The target is a TerD domain-containing protein from Actinomycetes, possibly a single domain of it. Its site combines a partly hydrophobic strand with neighbouring loops rich in polar and charged side chains.

Target sequence: MIELTKGQEMALPVDAGVLRMGLGWDKNPSAGGFSSGGNRDVDLDASAVEFGGGQLFDLAFYNNTRTRDGSVEHLGDNTTGSGDGDDETITVDLAKVHRQIDTIFLLVTSYQGHSLEWVANAYCRVVDDQGTELARVTLTLGVPETGVVMARIVRDGEGWTLRAVAEGIAVKLPTESGPKLRAFL

Starting design, a 93-residue helical minibinder: VEELKERLEIAEELIEAVENNDWDETERLTKELSGALIYSDVVEKDKELNKLSHEFVVVGFLDFSKIDKKEKEEIKKLLKKIRSRLKKAIREA

Predicted starting complex, target first:
């Protein structure tokens, strides 16, 4: 397992199969620090956004669980826990990614519009089809924005390269992310 | 040419659905049209249709129960541009 810090990259193994992108976070007793009862419920929504040639192609999120080419699926956690602590899981089958798509962003947003400054231990981890955690991106400092771009997967020759982004983005809904994500291409 | 005619038919049905505030049909046809356009080799080669098709992607993710009048008119305008380009592309084929 490799912990990637902001800006670091790694080549994804060509034989990794379907990748599982696990996202998780902890409730911080001091998160939102100013409300009675101590703890604040913060619902983070994970999404994947596909680009090709600088243009938006598709996204996988709670309200569109599978991209049209079948490459990315938002699994949700409404029926079973993952058993490994991830709050949300997105699968990426890089072999199915349509040839025109060259970039996949992993994005986390607070749909209620809360700043992510107060969320504890937010992470995005990459797991192969054998259950091996290949990489992990951890948000080490909070961001004032309502969203964060956790990672970017970019087509690189015959394979793909994962980049830790871990940067804030002023987006509450993944459907509004396209114009702002262009700055991260 | 047959692909373009099929897509034109969908676009015309979709414009009518939007005009009639038939939001269930609008949702269904929007997903059908977007899927037919975004991955088409014919659309990829038509620069104007490709640009319009990628602008259309986010319409497929709208909650049509919350569409206001301004958004409705913007959707119709985009669809009419797509229809117009499809008609022209069919004539050029």
């Amino acid at each position: 397992m490799i912990e990637l810090t902001k800006g670091q990259e790694m080549a994804l193994p060509v034989d990794a199969g379907v990748l599982r992108m696990g996202l998780g976070w902890d409730k911080n007793p001091s998160a939102g620090g100013f409300s009675s009862g101590g703890n604040r419920d913060v619902d983070l929504d994970a999404s994947a956004v596909e680009f090709g040639g600088g243009q938006l192609f598709d996204l996988a999120f709670y309200n569109n669980t599978r991209t049209r080419d079948g490459s990315v699926e938002h699994l949700g956690d409404n029926t079973t826990g993952s058993g490994d602590g991830d709050d949300e899981t997105i699968t990426v089958d890089l072999a199915k990614v349509h040839r025109q798509i060259d970039t996949i962003f992993l994005l986390v947003t607070s749909y209620q519009g809360h700043s992510l400054e107060w969320v504890a231990n937010a992470y995005c981890r990459v797991v192969d089809d054998q259950g091996t955690e290949l990489a992990r991106v951890t948000l080490t400092l909070g961001v004032p924005e309502t969203g964060v771009v956790m990672a970017r997967i970019v087509r690189d020759g015959e394979g793909w390269t994962l980049r830790a982004v871990a940067e804030g983005i002023a987006v509450k809904l993944p459907t509004e992310s396209g114009p702002k994500l262009r700055a991260f291409l | 040419v047959e692909e373009l005619k099929e897509r034109l038919e969908i676009a015309e049905e979709l414009i009518e659905a939007v005009e009639n505030n038939d939001w269930d049909e609008t949702e269904r046809l929007t997903k059908e049209l977007s899927g037919a356009l975004i991955y088409s080799d014919v659309v990829e080669k038509d620069k104007e249709l490709n640009k319009l098709s990628h602008e259309f992607v986010v319409v497929g993710f709208l909650d049509f129960s919350k569409i206001d009048k301004k958004e409705k008119e913007e959707i119709k305008k985009l669809l009419k541009k797509i229809r117009s380009r499809l008609k022209k592309a069919i004539r050029e084929a």

All structures and outcomes here come from computed predictions, with no affinity measured. On the target, the strand carries Q55 to L59, and the loops supply F61, N63, N64, R68, D69 and H98 to I101. Changes are always to the binder, and each mutant is compared with the parent, the best design so far.

The first mutant is K31->R + K66->R, at lysines with no stable target contact. Predicted binding is about the same, and the parent stays. R31 hydrogen-bonds to target N64 but sits near the positive target R68, so attraction and repulsion may cancel.

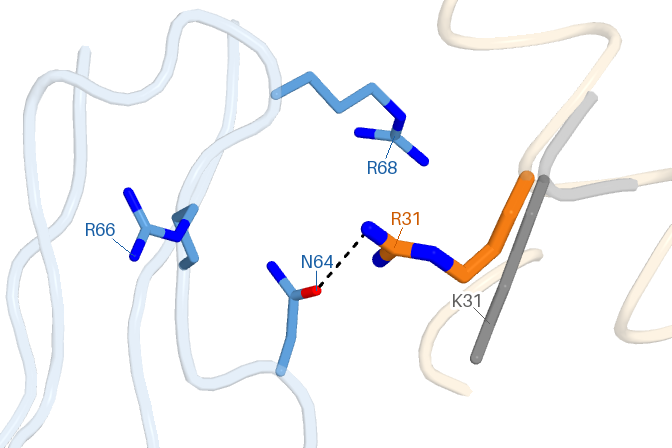
K31->R with target N64, R66 and R68, showing the old side chain in gray, the new in orange and the target's residues in blue. Throughout, dashed lines are the polar contacts of just the one model drawn; the description keeps to bonds found in a majority of the models.

In K31->Q + I38->W + Y39->E, all on helix 2, the original I38 rests on target F57, and Y39 on target F57, R68 and H98. This mutant scores far below the parent. The model cannot place it reliably, so crowding at 38 and loss of the aromatic ring at 39 are only possible causes.

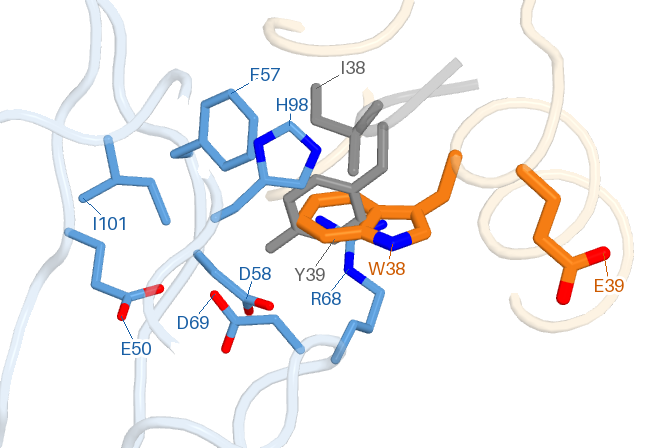
I38->W + Y39->E with target F57, R68 and H98.

S34->N + S65->E replaces a serine hydrogen-bonded to target R68 and another off the interface. The mutant scores level with the parent and is not kept. N34 lies against R68 instead, suggesting that the hydrogen bond is dispensable.

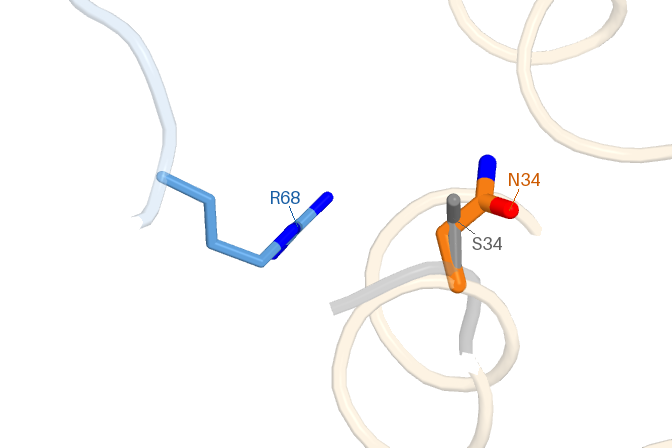
S34->N beside target R68.

Of the residues changed in K31->R + G60->S + F61->L + D68->G, only binder F61 steadily touches the target, at L59, F61, N64 and T175. Predicted binding is stronger, and this becomes the parent. L61 keeps those contacts except T175 and adds a backbone hydrogen bond to target N63. R31 bonds to the N63 backbone, while its own backbone and S60 bond to target R68. This polar network plausibly helps, though no single change can be credited.

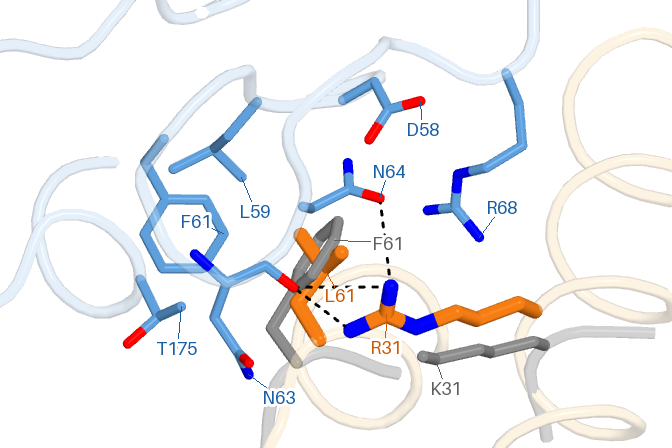
F61->L + K31->R with target L59, F61, N63, N64 and R68.

Y39->D + D41->Q + K66->E alters the tyrosine lying among target F57, R68, D69 and H98, an aspartate paired with target R99, and a lysine grazing target Y111. The modelled interface deteriorates sharply. D39 hardly reaches the target and Q41 meets R99 without a salt bridge, so lost packing and lost charge pairing probably both count.

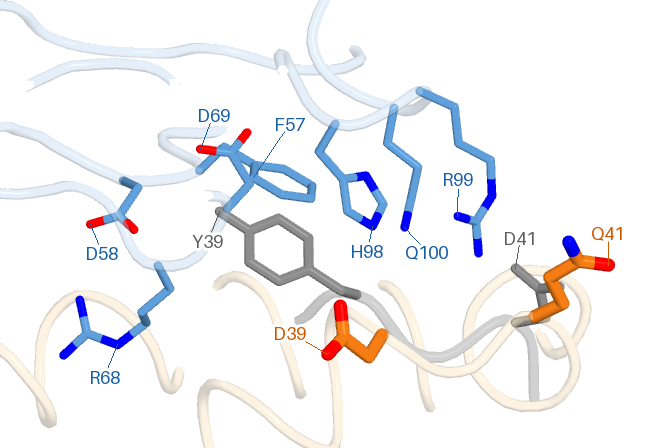
Y39->D + D41->Q with target F57, H98 and R99.

On helix 4, V57->L + L61->F enlarges a valine against target L56 and F57 and the leucine against target L59, F61 and N64. By the model, the mutant is much less likely to bind. Both side chains still pack, but the hydrogen bonds from binder 31 and 61 to target N63 disappear, perhaps because the extra bulk shifts the fit.

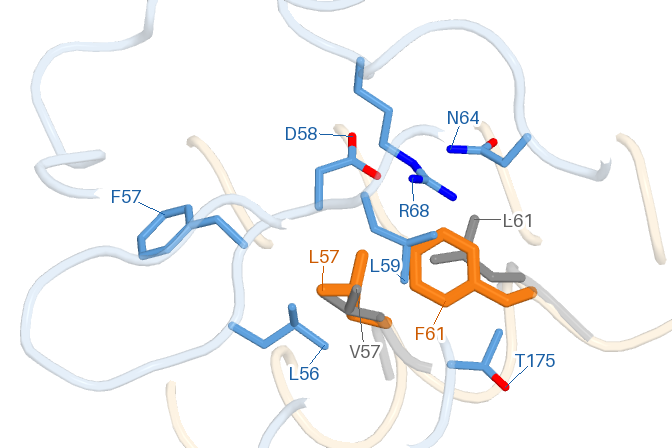
V57->L + L61->F with target L56, F57, L59 and N64.

Next comes I38->V + V58->P + L62->S, where I38 contacts target F57, V58 brushes target L56 and T175, and L62 brushes target N63. The modelled interface improves, and all three changes carry forward. V38 still reaches F57, while P58 settles against L56 and T175. That closer fit may explain the gain, although proline usually strains a helix.

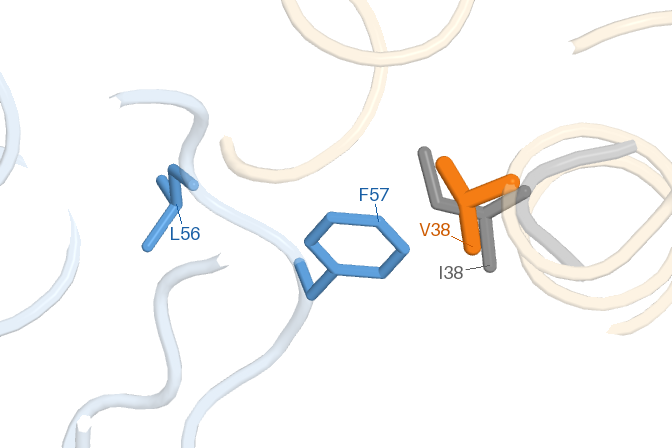
I38->V with target L56 and F57.

S34->A + D41->N + K51->G + V57->L involves, respectively, a hydrogen bond to target R68, a salt bridge to target R99, a faint contact with target Q55, and packing against target L56 and F57. Predicted binding is far weaker. A34 loses its contact, N41 only hydrogen-bonds to R99, and L57 trades L56 for target D58. The lost charge and displaced packing are likely contributors.

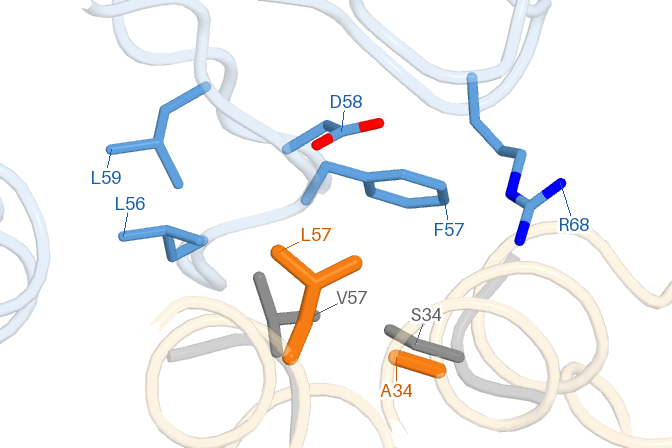
V57->L + S34->A with target L56, F57, D58 and R68.

Y39->R + P58->M replaces the tyrosine between target F57, R68, D69 and H98 and the proline on target L56 and T175. The result scores far below the parent. No dependable bound structure emerges, though arginine might be unwelcome beside target R68.

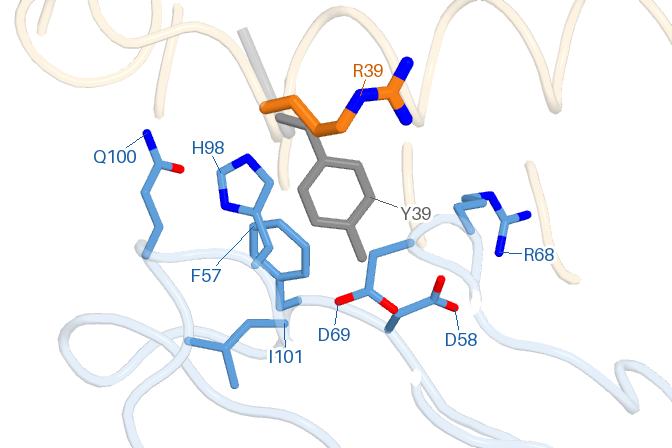
Y39->R with target F57, R68, D69 and H98.

V1->S + T30->S changes two residues with no lasting target contact. It is predicted to strengthen binding and becomes the parent. S30 only skims target R68, and binder L61 now leans on that arginine too, but these small differences do not clearly explain the gain.

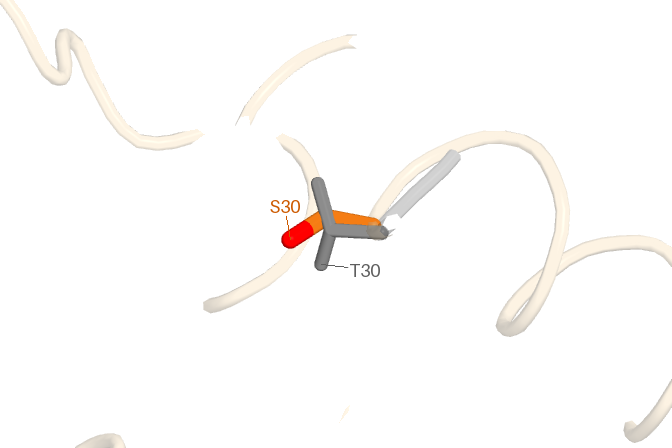
T30->S, with no target residue near enough to draw.

In R31->Y + Y39->M + N50->S + L61->Q, the outgoing R31 bonds to target N63, N64 and R68, and N50 to target Q55. Y39 sits by target F57, and L61 against target F61, N64 and R68. Predicted binding is much weaker. Y31 merely rests on R68, M39 misses F57 and S50 lets go of Q55, losses that apparently outweigh new bonds from Q61 to target D58 and N63.

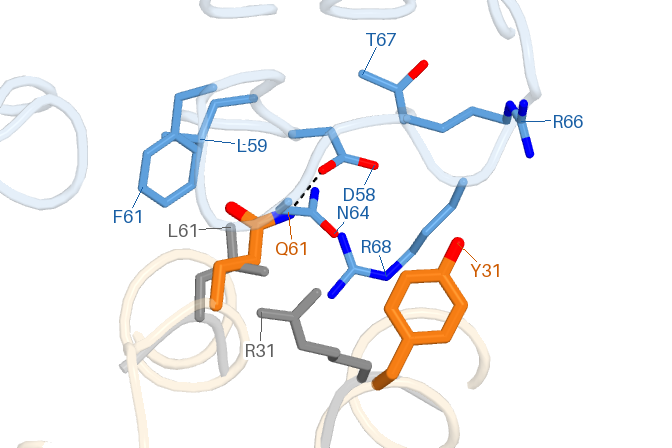
L61->Q + R31->Y with target D58, F61, N64 and R68.

R28->E + R31->F + L61->F + D63->P changes the same R31 and L61, both facing target N64 and R68, plus two residues off the interface. The mutant scores below the parent. Binder F61 reaches target L59 and T175, but F31 has no bonds to target N63 or N64, and S60 releases R68. The thinner polar network is a likely cost.

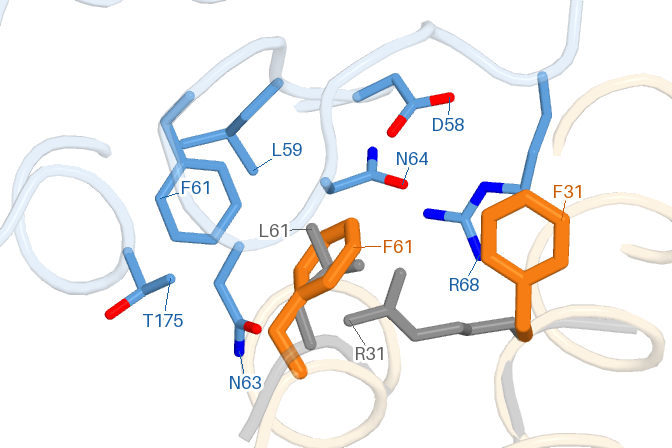
L61->F + R31->F with target L59, N63, N64, R68 and T175.

Both residues replaced in Y39->Q + V57->W contact target F57, among other neighbours. The changes are predicted to weaken binding greatly. Q39 makes no stable contact, W57 moves to target D58 and R68, and binder N50 and H54 lose their hydrogen bonds to the strand. The binder seems to shift once it stops enclosing F57.

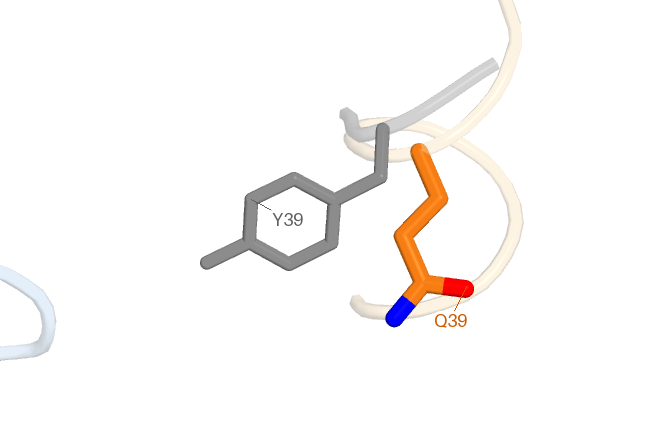
Y39->Q, with the old binder overlaid on the new pose and no target residue near enough to draw.

S30->E + P58->L + S60->D + L61->Y replaces the proline on target L56 and three residues around target R68, of which S60 hydrogen-bonds to it. The modelled interface deteriorates severely. E30 gains a salt bridge to R68 and D60 bonds to target N63, but Y61 loses contact and L58 scarcely meets the strand. A new charge pair apparently cannot replace that packing.

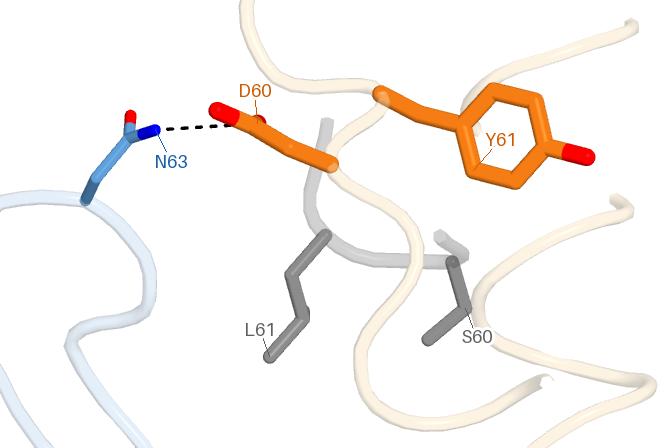
L61->Y + S60->D with target N63, the old binder overlaid on the new pose.

G35->E + S60->W enlarges two small residues, one grazing target R68 and the other hydrogen-bonded to it. The model makes this mutant far less likely to bind. Both new side chains press on R68, and binder R31 loses its bonds to target N63, N64 and R68, which suggests crowding.

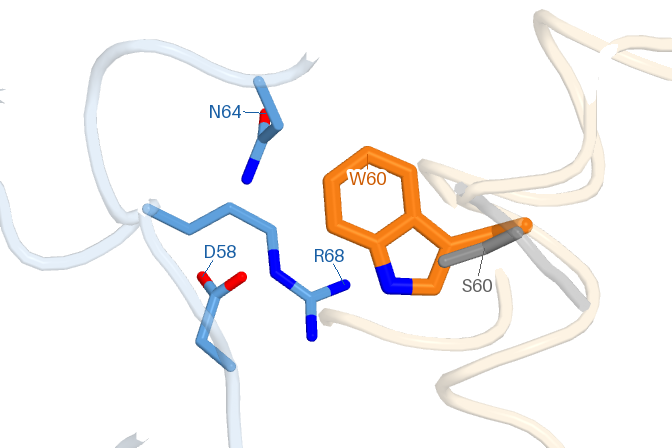
S60->W with target D58, N64 and R68.

In V38->W + H54->V + S60->W, V38 contacts target F57 and S60 bonds to target R68, while H54 lies against target Q55 and F57 and bonds to the target L56 backbone. The mutant scores far below the parent. Its placement is too uncertain to read contacts, but bulky tryptophans and the missing histidine could each be responsible.

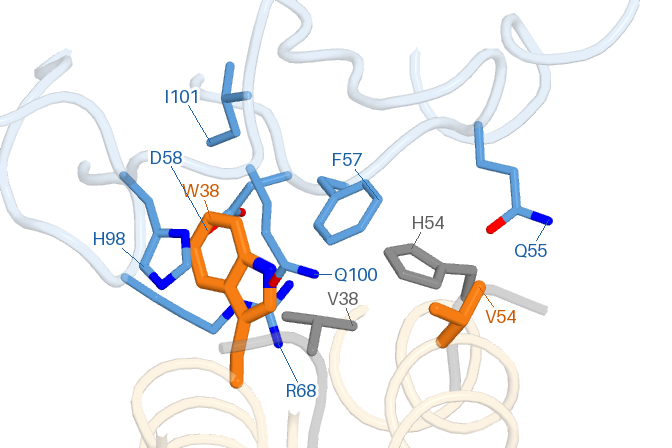
V38->W + H54->V with target Q55, F57 and R68.

R31->Q + E44->T removes the arginine bonded to target N63, N64 and R68 and a glutamate that pairs with target R99 and touches target Q100. Predicted binding is far weaker. Q31 bonds only to R68 and T44 only to Q100, so the shorter, neutral side chains probably loosen the hold on both loops.

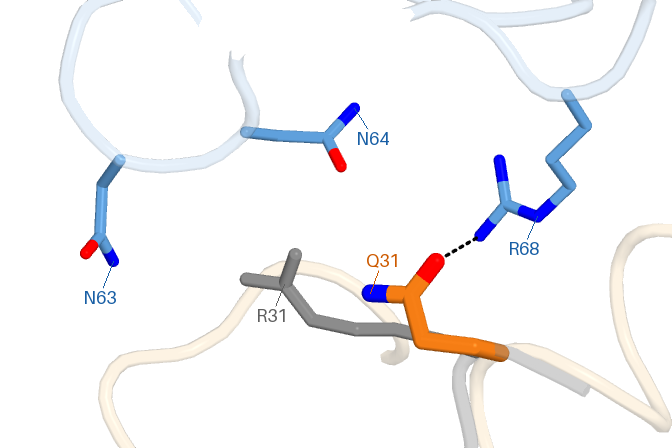
R31->Q with target N63, N64 and R68.

The best design carries V1->S + T30->S + K31->R + I38->V + V58->P + G60->S + F61->L + L62->S + D68->G. It scores far above the start, and its interface is predicted with confidence.

Final sequence: SEELKERLEIAEELIEAVENNDWDETERLSRELSGALVYSDVVEKDKELNKLSHEFVPVSLSDFSKIGKKEKEEIKKLLKKIRSRLKKAIREA

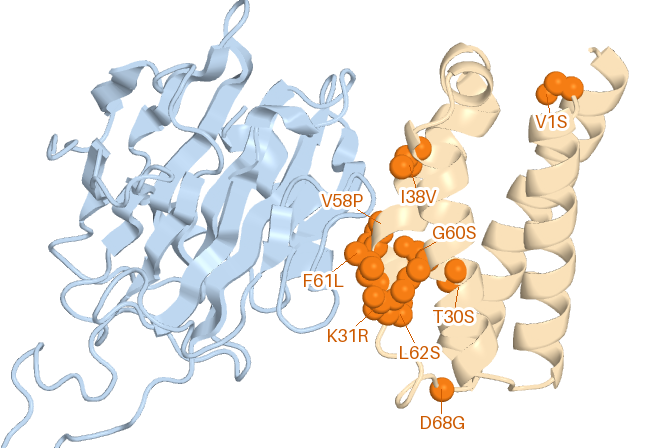
The final complex, with the target pale blue, the binder pale orange and side chains that differ from the start as orange spheres.

Because every mutant combines changes, the preferences at single positions are inferences. The predictions favor a binder that surrounds target F57 with an aromatic Y39, compact aliphatic residues at 38 and 57, and H54. Binder H54 and N50 hydrogen-bond to the strand, and P58 fits against target L56. At the loops, they favor binder R31 for target N63 and N64, a small polar S60 for target R68, leucine at 61 against target F61, and acidic D41 and E44 for target R99. They disfavor replacing Y39, neutralizing those acids, enlarging 38, 57 or 60, and placing aromatic rings at 31 or 61.